Q: The target is a helix-turn-helix domain-containing protein from Bacteroidota: MNVELITRDDLEKFKKELFEEIRKHHPHPRRQEHEPRAWLKSFEVRKLLGISAGTLQNLRVNGTLPFKKIGGLMYYKYEDIQKLMEGGDDGE

The starting nanobody, numbered sequentially along its chain, is: QVQLQESGGGLVQPGGSLRLSCAASGLTSTHYVYSWYRQAPGKERELVATTFTAVPIIQYADSVKGRFTISRDNAKNTVSLQMNSLKPEDTAVYYCNLKFFEGSRLQDYWGQGTQVTVSS

Here is the predicted structure of the unmutated complex.
């Protein structure tokens, strides 16, 4: 009996890739729900917000969207993306 | 239930204009991100334009800047795309996209698309 261990990161990657494929091939109105995550990469944020890499950079530089840089990569909190989309203040 | 209805597509000669419209109904939030995407045969879907209701962000793809204008009417929950100086490369199915949060969950809705064909 073989048991394969799936890490949380493996599951998150698989889910992200599946949602991305569905979005590419979704030709008519469908409701999609995305699992809340603590952190998103730049690619995920650009897809989620419908913006270019240049626009995302401007949001980082002007302080509109908080981020954390780790190893040359940019990570964004899911909650901060929500605040941006809803026009939330800095506190909440 | 959220529904999106696109209209305004059609056949037009190069250099012509079209205005796409997307009417949203069943909305439960006050803030949304409206986008237009397009997909040509055999190609990946690409962003055309995005507008936010909560912040003054408007984004255009480089290939359409200066030719396309996104606008919205919050009272009617309608987003429009004015397409001027159309080129054969603009031929695609254009999709309306709406994103918003319901609680902590992101909702992502798509219209069925409207065909735009630019041909001489």
């Amino acid at each position: 009996m073989n048991v394969e261990l799936i890490t949380r990161d493996d599951l998150e990657k698989f889910k992200k890739e599946l949602f991305e494929e569905i979005r590419k091939h979704h030709p008519h109105p469908r409701r999609q729900e995305h699992e809340p995550r603590a952190w998103l990469k730049s690619f995920e944020v650009r897809k989620l917000l419908g913006i270019s890499a240049g626009t995302l950079q401007n949001l980082r530089v002007n302080g509109t969207l908080p981020f954390k840089k780790i190893g040359g990569l940019m990570y964004y909190k899911y909650e901060d993306i929500q605040k941006l989309m809803e026009g939330g203040d800095d506190g909440e | 239930q959220v529904q999106l209805q696109e209209s305004g597509g059609g056949l037009v000669q190069p250099g012509g204009s079209l205005r796409l419209s997307c009417a949203a109904s069943g909305l439960t939030s006050t803030h949304y991100v409206y986008s237009w995407y397009r997909q040509a045969p055999g190609k990946e879907r690409e962003l055309v334009a995005t507008t936010f209701t909560a912040v003054p962000i408007i984004q255009y793809a480089d290939s359409v800047k200066g030719r396309f204008t996104i606008s919205r009417d919050n009272a009617k929950n309608t987003v429009s795309l004015q397409m001027n100086s159309l080129k054969p490369e603009d031929t695609a199915v254009y999709y309306c996209n709406l994103k918003f949060f319901e609680g902590s969950r992101l909702q992502d809705y798509w219209g069925q698309g409207t065909q735009v064909t630019v041909s001489s």

A: Every structure and outcome here is a computed view of the interface, with no laboratory measurement behind it.

Q: Would the binder mutations S35→I and F101→N be a gain or a loss for binding?

A: A large predicted loss, with no reliable pose. In CDR1, S35 only grazes target G50, while F101 in CDR3 rests on target Y78, Q82 and M85. Small, polar asparagine probably covers that patch poorly, though isoleucine may also do harm. The starting design remains the reference.

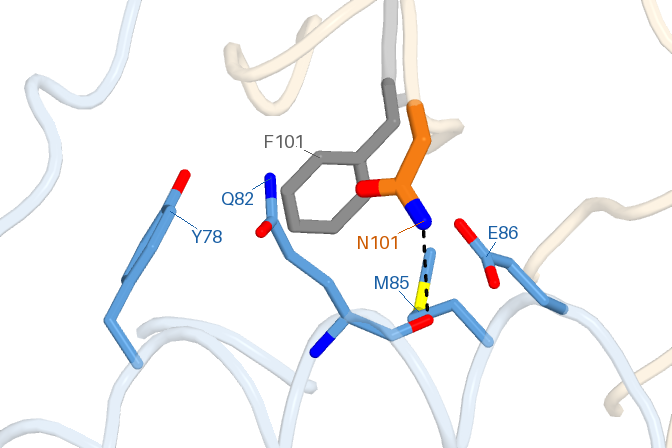
F101→N near target Y78, Q82 and M85, with the old side chain gray, the new one orange and target residues blue. These views use one predicted model apiece and draw its polar contacts as dashes; only those that persist from model to model count as bonds in the text.

Q: Will F52→L, R105→K and Y109→Q let the binder engage more strongly?

A: No, about as strongly in the prediction, so they are not kept. In CDR2, F52 lies against target L49 and I51, whereas leucine just brushes L49. Lysine loses the salt bridge to target E33, and Q109 loses tyrosine's faint contact with target R30 and R31. The pose shifts, and these contacts don't explain why the result holds steady.

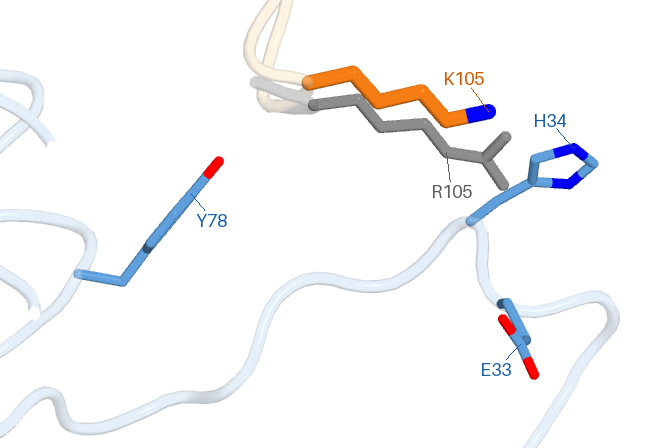
R105→K beside target E33, H34 and Y78.

Q: True or false: F101→S, S104→L and L106→K together would favor binding.

A: False; they are expected to disfavor it heavily, and no dependable pose emerges. In the reference, the S104 backbone hydrogen-bonds to target Y78, while L106 pairs backbones with target H34 and nestles against L48 and M85. Replacing both F101 and L106 with polar residues plausibly strips CDR3 of its hydrophobic grip.

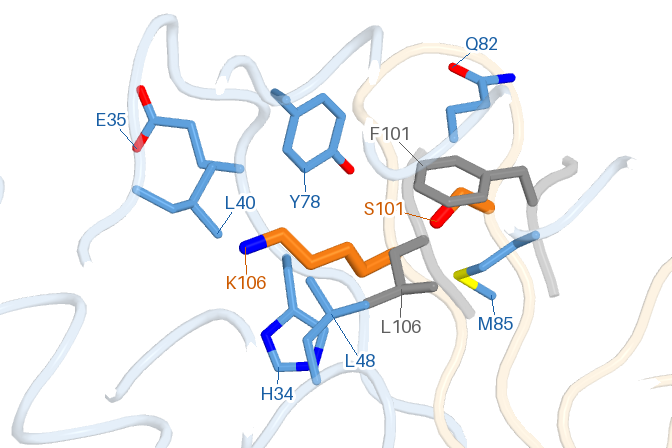
L106→K and F101→S, overlaid on the earlier pose, near target H34, L48, Y78 and M85.

Q: Does the variant with V33→L, E102→G and S104→G weaken or strengthen the association?

A: It weakens the modelled association and leaves the pose uncertain. V33 in CDR1 sits against target M85, whereas E102 has no lasting contact. Leucine might crowd the site, or two glycines might loosen CDR3; this round cannot separate those possibilities.

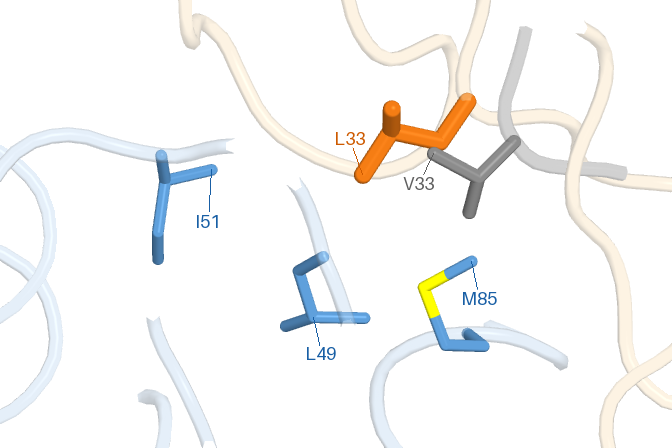
V33→L near target L49, I51 and M85.

Q: Does D108→E favor or disfavor binding?

A: It favors predicted binding and becomes the reference. This CDR3 residue keeps its hydrogen bond to target H34 and adds backbone pairing with Q32. Binder Y109 now hydrogen-bonds to target R31, and W110 pairs backbones with R30, although L106 loses its bond to Y78. With the charge unchanged, the benefit seems to come from a better fit along this stretch of target.

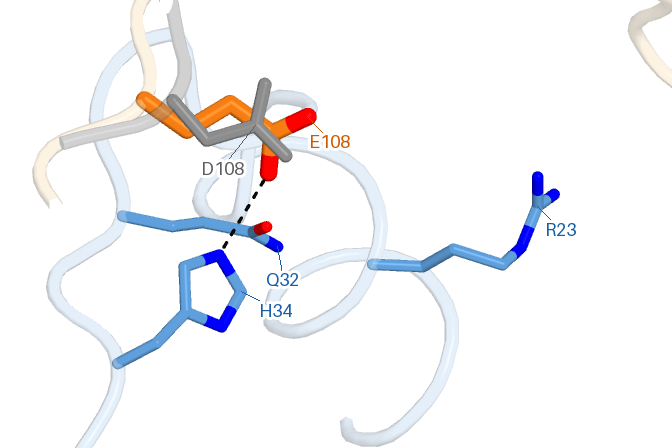
D108→E beside target Q32 and H34.

Q: What do F100→M and F101→Y do to binding?

A: They weaken it in the model. Methionine skims target M85 just as F100 does, and tyrosine covers the same Y78, Q82 and M85 as F101. Binder E102 and R105 even gain salt bridges to target R31 and E33, so the contacts don't account for the decline.

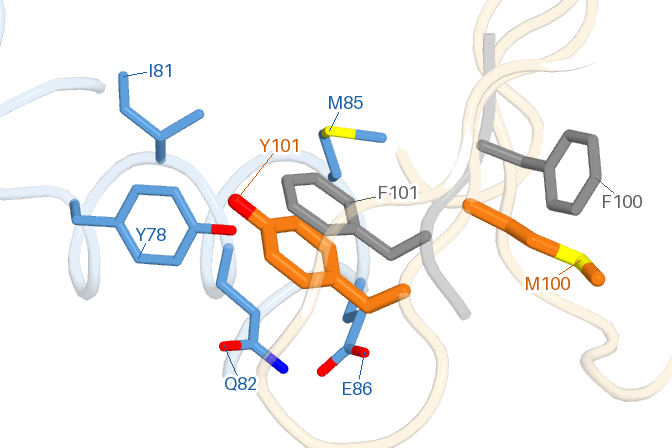
F101→Y and F100→M near target Y78, I81, Q82 and M85.

Q: Would H31→R be a gain or a loss?

A: Neither, as predicted, and H31 stays. Both side chains lean on target E86 from CDR1, and arginine adds a hydrogen bond to its backbone. That bond may do little more than replace one to water.

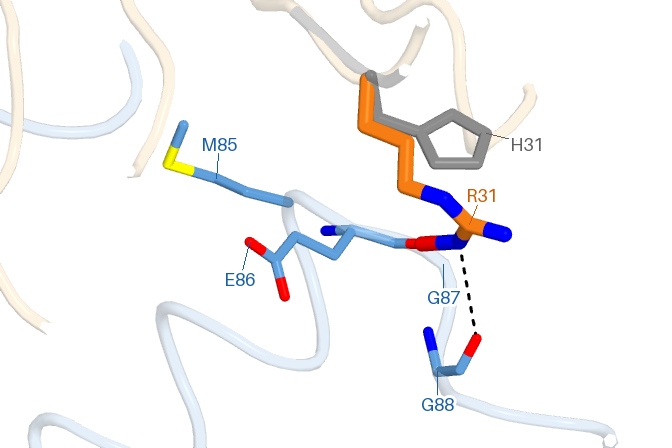
H31→R beside target M85, E86 and G87.

Q: Will F101→G let the binder engage more strongly?

A: No, it is expected to engage far less strongly, with no trustworthy pose. This single mutation shows that F101 matters in its own right. Glycine leaves nothing to cover target Y78, Q82 and M85, and may also make the loop floppier.

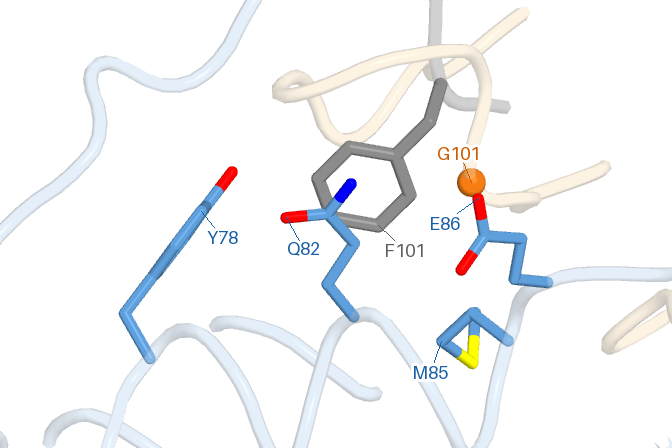
F101→G near target Y78, Q82 and M85.

Q: True or false: Q59→W with K99→F would favor binding.

A: False; computed binding falls sharply, and the pose is unresolved. Q59 in CDR2 hydrogen-bonds to target S52 and T55, while K99 in CDR3 lies against target L48. Tryptophan probably cannot reproduce that polar network, and either ring could be too bulky.

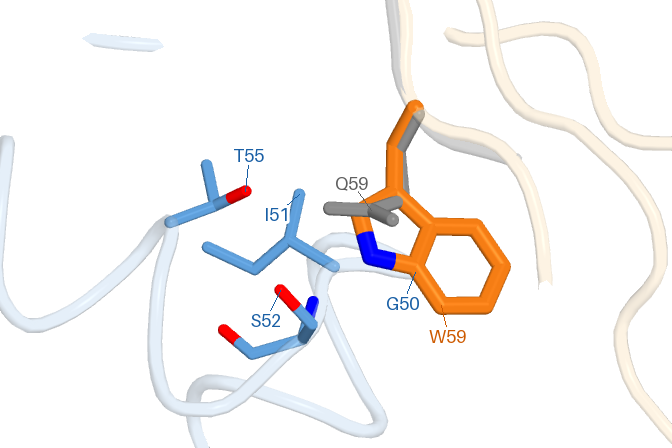
Q59→W, overlaid on the earlier pose, near target I51, S52 and T55.

Q: Do V55→R and K99→L weaken or strengthen the association?

A: They strengthen it in the prediction, making a new reference. V55 in CDR2 hardly reaches target L84 and G87. Arginine lies along both, touches T64 and hydrogen-bonds to the backbone of K83 and L84, where a helix end likely offers free carbonyls. L99 extends lysine's contact with target L48 to L49 and M85, suiting that greasy surface. Either mutation could supply the gain.

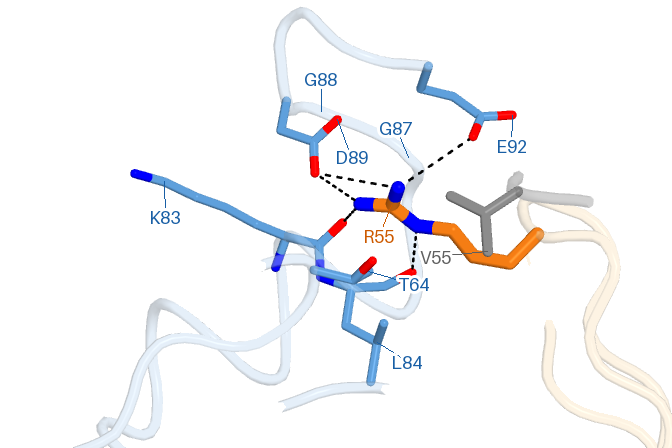
V55→R near target T64, K83, L84 and G87.

Q: Does F52→L on its own favor or disfavor binding?

A: It disfavors modelled binding. F52 now spans target L49, I51 and L84, while leucine makes no stable contact, apparently lacking the ring's reach. The same mutation passed without a net cost in round two, but with other changes and a shifted pose.

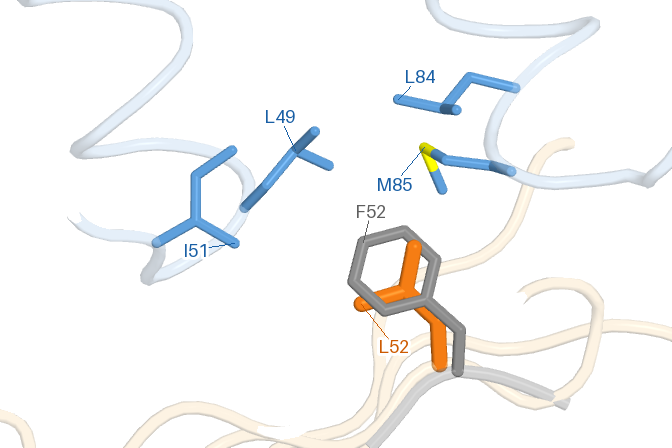
F52→L near target L49, I51, L84 and M85.

Q: What does Q59→E do to binding?

A: It strengthens predicted binding and joins the reference. Glutamate keeps glutamine's contact with target I51 and its hydrogen bonds to S52 and T55, so no new contact explains the gain. A carboxylate may simply accept bonds from those hydroxyls and the S52 backbone more effectively.

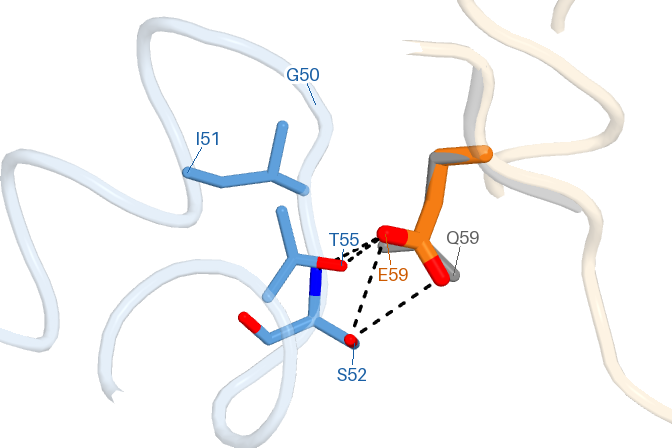
Q59→E beside target I51, S52 and T55.

Q: Would I57→L, F101→V and E108→D be a gain or a loss?

A: A large computed loss. In CDR2, I57 rests on target L59, but leucine merely grazes T55. Valine keeps target Q82 and M85 but misses Y78. Aspartate retains the hydrogen bonds to target Q32 and H34 while losing the packing against Q32, and binder R55 loses some contacts too. Several thinner contacts may add up.

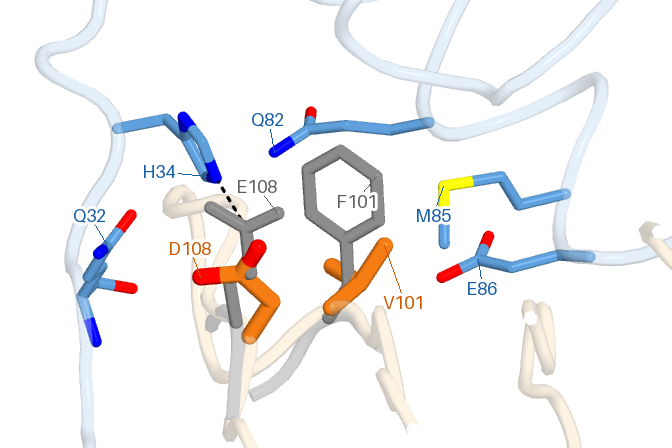
E108→D and F101→V near target Q32, H34, Q82 and M85, with the old binder overlaid on the new pose.

Q: Will I57→V and F101→E let the binder engage more strongly?

A: No, far less strongly by prediction, and no convincing pose forms. Valine may fall short of target L59. Glutamate puts a charge where the ring covers target Y78 and M85, close to acidic E86, which is probably costly.

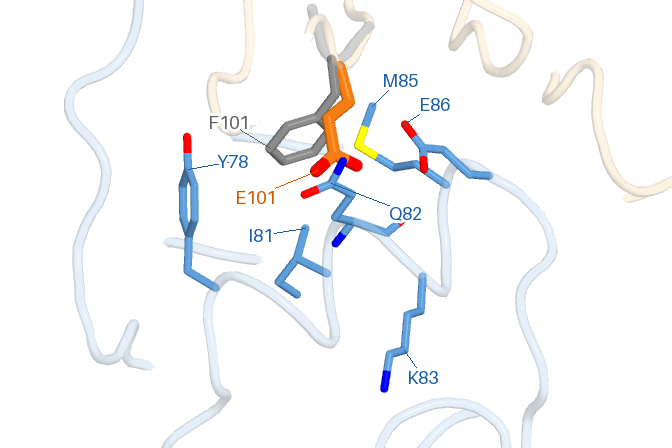
F101→E, overlaid on the earlier pose, near target Y78, Q82, M85 and E86.

Q: True or false: Y32→V, S104→G and R105→I together would favor binding.

A: True in the model, and all three enter the reference. Binder position 32 has no persistent contact either way, and G104, like serine, lightly touches target P36, Y78 and Q82. Isoleucine gives up the salt bridge but lies against both target E33 and P36, while binder F101 gains target I81. Nonpolar packing may outweigh the ion pair, though no mutation is isolated. S104→G, also present in round four, is evidently tolerable here.

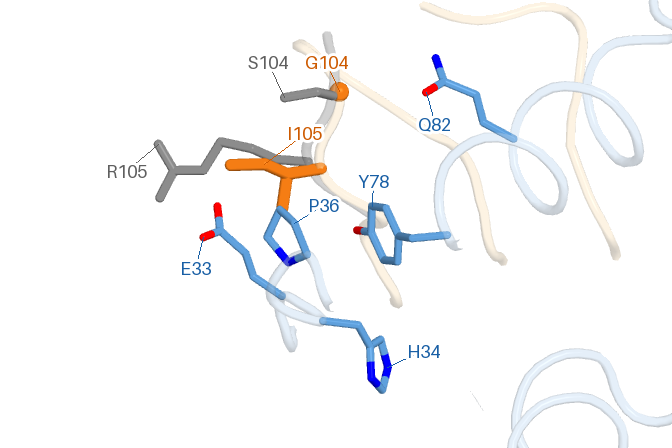
R105→I and S104→G near target E33, P36, Y78 and Q82.

Q: Does S35→W weaken or strengthen the association?

A: It greatly weakens the predicted association. Serine scarcely touches target L49, whereas tryptophan presses on L49 and G50. Meanwhile binder E59 loses contact with target I51 and the S52 backbone, and binder R45 leaves target H28. Despite some added contacts elsewhere, the ring seems to wedge the partners out of their fit.

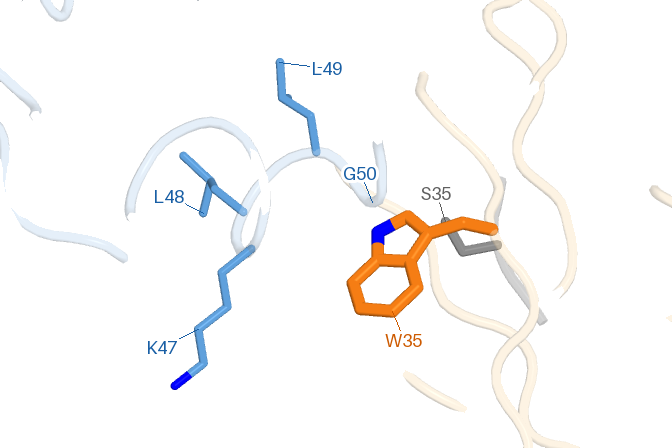
S35→W near target L48, L49 and G50.

Q: Which design comes out best overall?

A: The reference from round fifteen, carrying Y32→V, V55→R, Q59→E, K99→L, S104→G, R105→I and D108→E. Its modelled interface is confident, and its predicted binding is far better than the starting design's.

Its sequence is: QVQLQESGGGLVQPGGSLRLSCAASGLTSTHVVYSWYRQAPGKERELVATTFTARPIIEYADSVKGRFTISRDNAKNTVSLQMNSLKPEDTAVYYCNLLFFEGGILQEYWGQGTQVTVSS

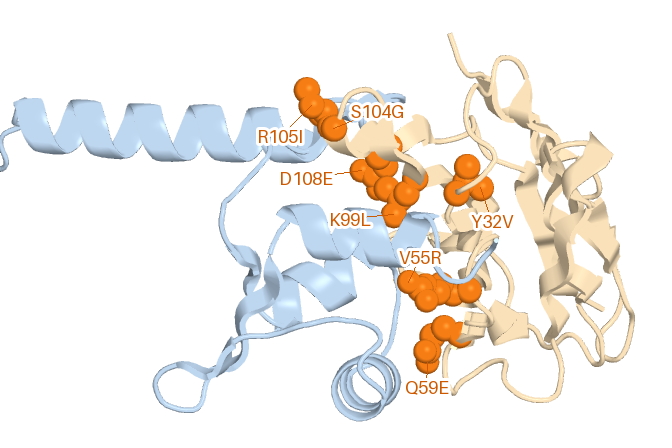
The whole final complex, with the target pale blue, the binder pale orange and side chains that differ from the start as orange spheres.

Q: What does this target want from a binder?

A: The predictions favor a hydrophobic center: binder F101 on target Y78, I81, Q82 and M85, and binder F52 on target L49, I51, L84 and M85. Single mutations support both rings. Binder I57, L99, I105 and L106 add aliphatic packing, although their individual contributions are untested.

Around that center, they favor glutamate at binder position 59 for target S52 and T55, and glutamate at 108, within a stretch that pairs backbones with target R30, Q32 and H34. Binder R55, introduced alongside L99, supplies a long hydrogen-bond donor for the backbone of target K83 and L84.

They argue against small or polar replacements for F101, a smaller side chain at 52, and bulk at 35. Extra contacts alone do not assure better predicted binding, especially when they displace existing ones.